The target is a maleylpyruvate isomerase family mycothiol-dependent enzyme from an Actinomycetes bacterium: MPKLSDSEIWTLTARERTEFADFLALLTPEQWDSDSLCGAWRVRDVVAHCVQSCTDTTGKVLWGIVKAGGRPMVYFERSARKTGDKLSSEQLIASLRSVIDSERVFPQITPAMMLSDVLIHQQDVRRPLGLTRVIPTDRLECALDTEVTNKFVSGDGKHFKGFNLRATDIDWSYGEGPEVTGSAEALLMVIARRKSATRDLSGPGAAALSARLTGSG

The starting binder is a 125-residue nanobody: QVQLVESGGGSVQAGGSLRLSCAASGYSLSTNANGWFRQAPGKEREGVAALIPILGETYYADSVKGRFTVSLDNAKNTVYLQMNSLKPEDTALYYCAAIRLTLSSGYMLGEYAYWGQGTQVTVSA

The site has a largely hydrophobic stretch, including the target's L62, W63 and V66, which meets the binder's CDR1, CDR2 and framework. CDR3 reaches a mixed surface, where the target's M73, F76, F106 and F152 offer packing and its H49, D117, H121, E147 and R194 offer hydrogen bonds. Residues are numbered sequentially along each chain, not by an antibody scheme. All structures and effects on binding are a model's predictions, not measurements.

## Trial 1: L103G

Set against the starting design, the L103G variant is indistinguishable in predicted binding. The binder's L103, in CDR3, packs against the target's I109, M113, M114 and D117, whereas glycine only grazes I109. The binder's S105, G106 and M108 also lose contacts, while its I99 gains one with the target's I65. The contacts do not explain why so much packing can go at no evident cost.

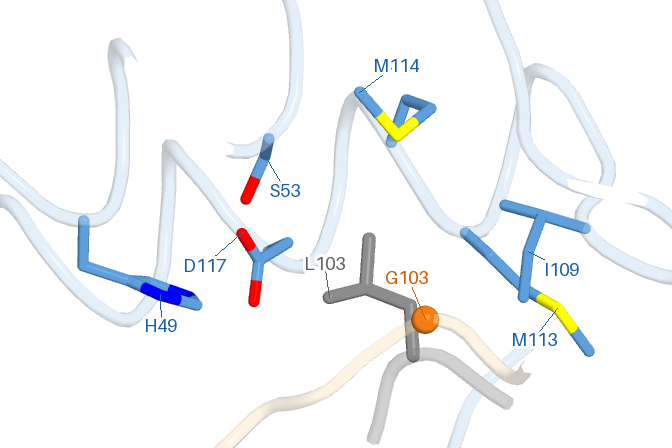
L103G near the target's I109, M113, M114 and D117, with old side chains gray, new ones orange and target residues blue in the close-ups. Each close-up shows one of several predicted models, with close polar atoms joined by dashes; the discussion ignores those that don't recur across predictions.

## Trial 2: L109I

When L109I modifies the binder, predicted affinity holds steady. The CDR3 leucine rests on the target's M73 and F152; isoleucine, which branches closer to the backbone, only brushes P72 and V153. The binder's E111 also loses contact with the target's F152. Leucine's particular fit therefore seems dispensable.

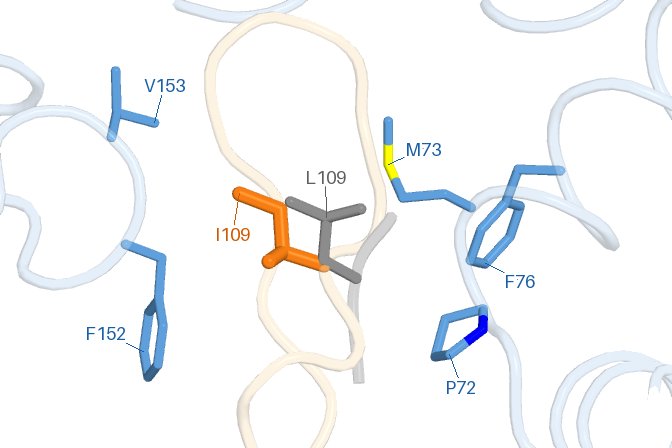
L109I with the target's P72, M73, F152 and V153.

## Trial 3: L103Y

The L103Y variant is predicted to bind about as well as the starting design. Tyrosine keeps leucine's contact with the target's I109 but exchanges M113, M114 and D117 for H49, F76 and F106, ring-bearing partners suited to an aromatic side chain. Among other losses, the binder's M108 leaves the target's F106, and its N32 gives up a hydrogen bond to the target's Q108. Gains and losses may cancel.

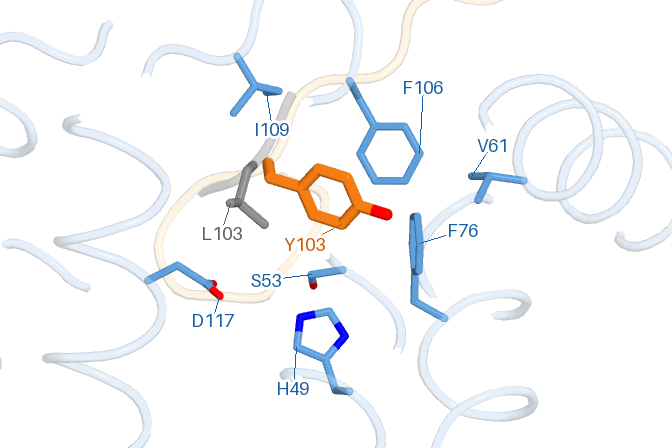
L103Y with the target's H49, F76, F106 and I109.

## Trial 4: M108L

With M108L, the modelled binder appears to hold the target just as tightly. Methionine and leucine at this CDR3 position both pack against the target's F76 and F106. These rings apparently accept either medium-sized hydrophobic side chain, with no special need for methionine's sulfur or flexibility.

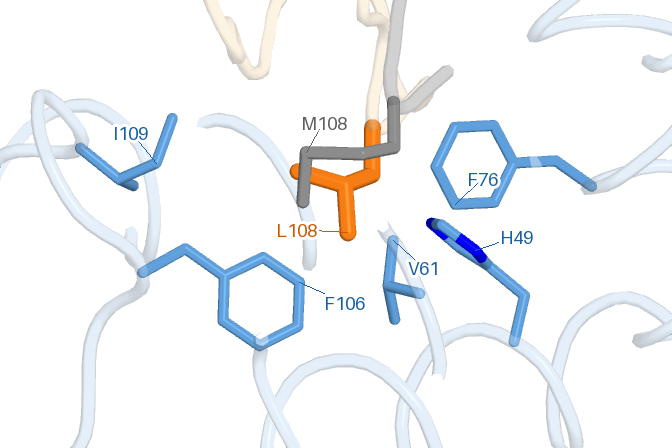
M108L with the target's F76 and F106.

## Trial 5: L55I

In the prediction, L55I appears neutral. The CDR2 leucine lies against the target's T58, while isoleucine makes only glancing contact with G59. Elsewhere, the binder's I99 meets the target's I65, and its S104 forms a hydrogen bond to the target's E147. Either the lost packing matters little or these gains offset it.

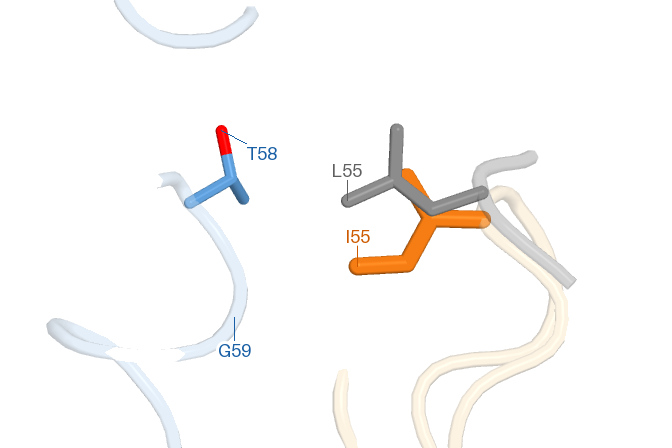
L55I with the target's T58 and G59.

## Trial 6: I99L

I99L is computed to be binding-neutral. Near the start of CDR3, isoleucine skims the target's L62 and V66, while leucine settles against L62, a natural hydrophobic partner. The binder's S104 gains a hydrogen bond to the target's E147, but its S105, Y107 and M108 each lose packing. A closer local fit may thus be paid for along the loop.

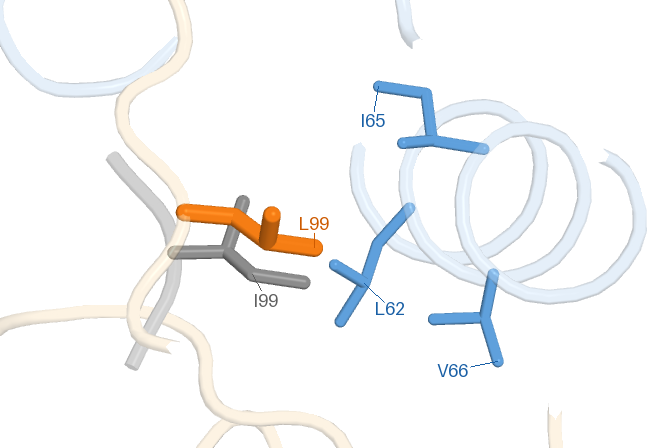
I99L with the target's L62, I65 and V66.

## Trial 7: S104D

Compared with the starting design, still the best design so far, S104D shows no clear difference in predicted binding. The CDR3 serine touches the target's F152; aspartate instead forms a salt bridge with its positively charged R194. The binder's L103 gains the target's F106, but its S105 and G106 lose backbone hydrogen bonds to the target's R194 and H121, respectively. The charge pair plausibly just replaces existing polar interactions.

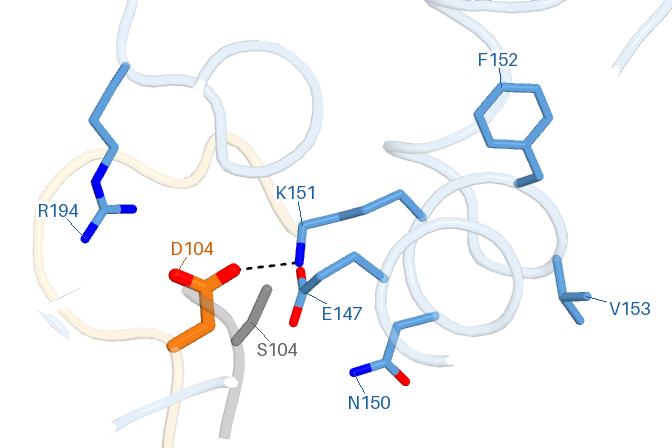
S104D with the target's E147, F152 and R194.

## Trial 8: L103F

L103F leaves the binder's predicted affinity about level. Of leucine's four target partners, phenylalanine retains only I109. Since glycine, tyrosine and phenylalanine all fare much like leucine, this position seems tolerant of both side-chain size and the loss of packing on the target's M113 and M114.

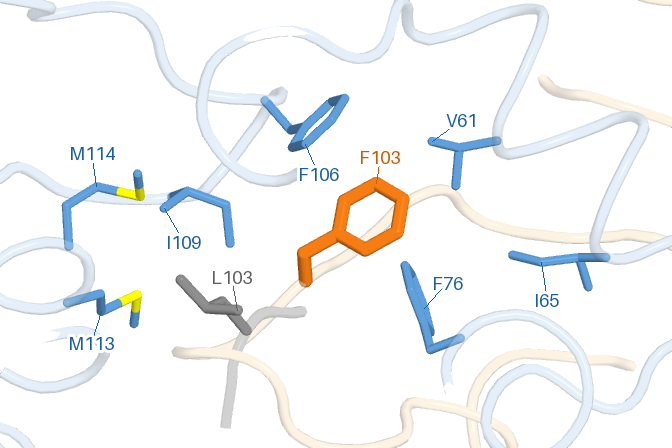
L103F with the target's I109, M113 and M114.

## Trial 9: S105G

Versus the starting design, S105G is predicted to be the stronger binder. The CDR3 serine hydrogen-bonds to the target's E147, touches A192 and binds R194 through its backbone. Glycine gives up A192 but bonds to both charged residues through the backbone. Next door, the binder's S104 gains a hydrogen bond to the target's E147 and packing on N150 and V153, while the framework's W115 leaves the target's G70.

Glycine's small size and conformational freedom probably let the loop seat better against this polar patch. S105G is carried forward.

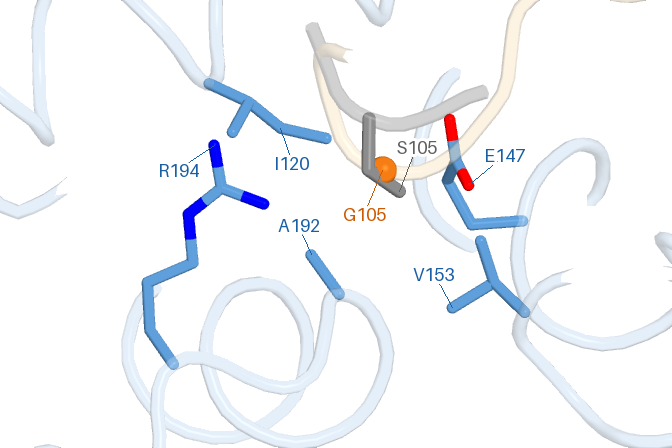
S105G with the target's E147, V153, A192 and R194.

## Trial 10: L101I

With L101I added, the modelled binder appears to bind as tightly as the best design so far. In that design, the CDR3 leucine contacts the target's L62, I65 and F106; isoleucine shifts to F76 and F106, staying among hydrophobic partners. The binder's W115 regains the target's G70, while its Y112 loses packing there and hydrogen bonds to the backbone of the target's G70 and R71. The rearrangement seems an even trade.

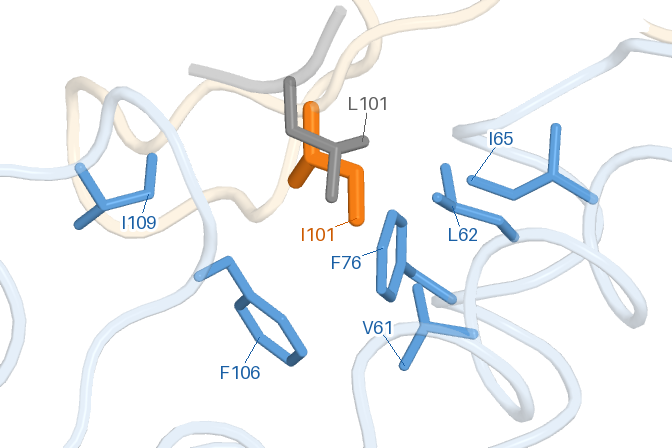
L101I with the target's L62, I65, F76 and F106.

## Trial 11: G110L

G110L appears to boost predicted binding over the best design so far. This CDR3 glycine scarcely reaches the target's P72 and F152, whereas leucine packs against P72. The binder's A50 also gains the target's V66, although its Y112 loses a hydrogen bond to the backbone of the target's R71. Covering proline's nonpolar ring with a hydrophobic side chain is a likely source of the benefit. G110L is kept alongside S105G.

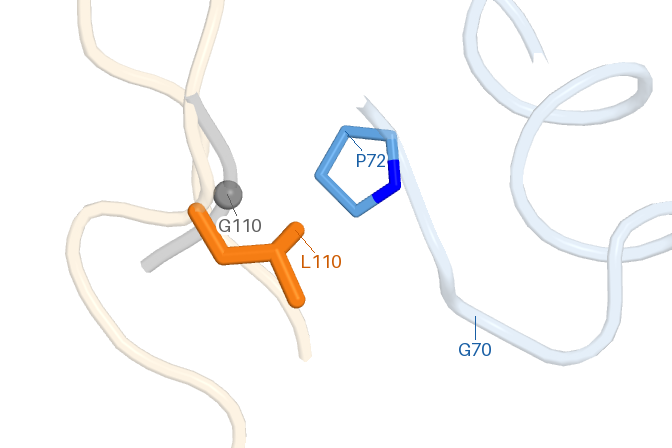
G110L with the target's G70 and P72.

## Trial 12: I54F

I54F is a predicted gain for binding over the best design so far. The CDR2 isoleucine has no consistent contact with the target, but phenylalanine packs against its P107. Aromatic rings pair well with proline, and the longer reach probably extends the interface without displacing other contacts. I54F joins the two retained substitutions.

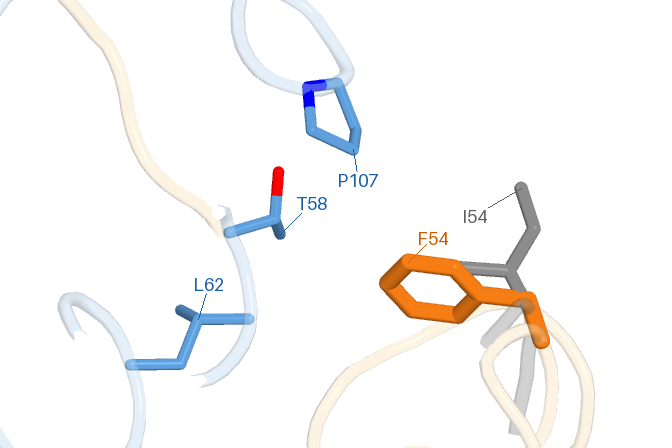
I54F with the target's T58, L62 and P107.

## Trial 13: G106Q

Set against the best design so far, the G106Q variant is far inferior in predicted binding. The CDR3 glycine makes a backbone hydrogen bond to the target's H121; glutamine only grazes D117, H121 and R194. The binder's L103 loses the target's M113, and its S104 loses a hydrogen bond to the target's N150 and packing on V153. Its L101 gains the target's V61.

Glutamine is polar like its surroundings, so the likelier problem is shape: its bulk or more restricted backbone may unseat the loop. Glycine stays.

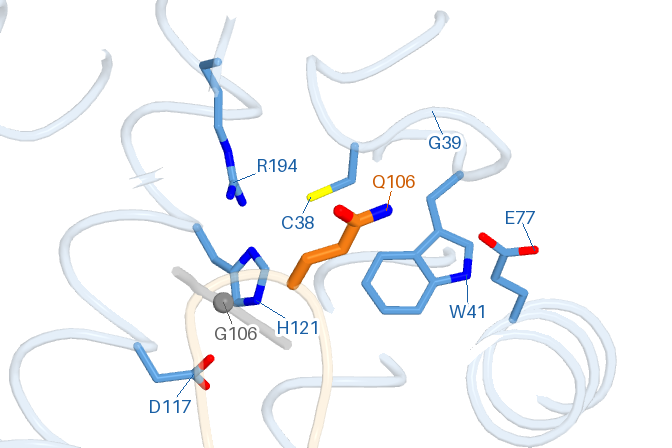
G106Q with the target's D117, H121 and R194.

## Trial 14: Y112A

With Y112A, predicted affinity stays near that of the best design so far. By now this CDR3 tyrosine makes only marginal contact with the target's F152, as does alanine. The large ring apparently contributes little in this setting, and the substitution is not carried forward.

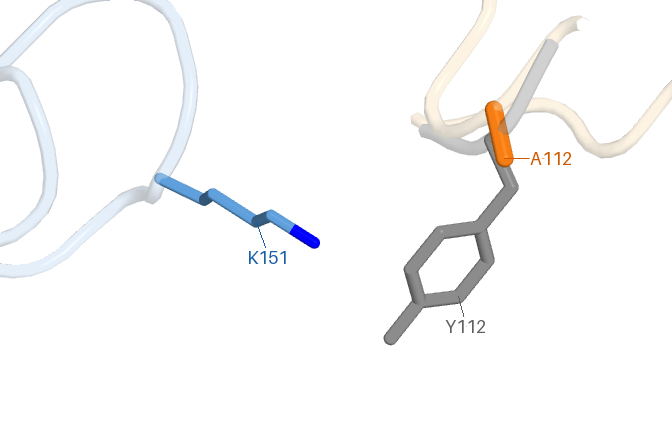
Y112A with the target's K151.

## What the target wants

The best design overall combines I54F+S105G+G110L. It is predicted to bind far better than the start, with moderate confidence in the modelled interface.

Its sequence is: QVQLVESGGGSVQAGGSLRLSCAASGYSLSTNANGWFRQAPGKEREGVAALIPFLGETYYADSVKGRFTVSLDNAKNTVYLQMNSLKPEDTALYYCAAIRLTLSGGYMLLEYAYWGQGTQVTVSA

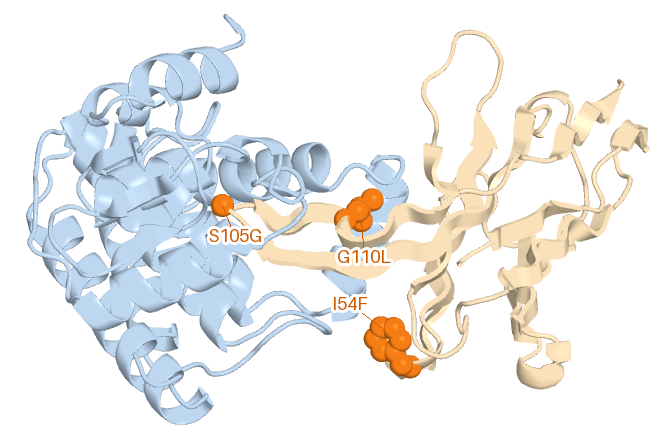
The final complex, with the target pale blue, the binder pale orange and side chains that differ from the start as orange spheres.

The predictions favor a compact CDR3 segment against the target's polar patch. Glycines at binder positions 105 and 106 offer backbone hydrogen bonds to the target's E147, R194 and H121, supported by the binder's S104 bonding to the target's E147 and N150. They also favor nonpolar cover for two target prolines: phenylalanine at binder position 54 for P107, and leucine at 110 for P72.

Hydrophobic residues at binder positions 101, 108 and 109 meet the target's L62, I65, M73, F76, F106 and F152, and each tolerates the similar side chain tried. Position 103 accepts a wider range, and 112 needs no ring in the final design. The binder's A33, F37, A50, I52 and Y59 cover the target's L62, W63 and V66, though their preferences are untested.

The main thing to avoid is bulk at binder position 106, judging from glutamine. Swaps among similar hydrophobic residues, or a salt bridge gained at the expense of backbone hydrogen bonds, bring no clear predicted benefit.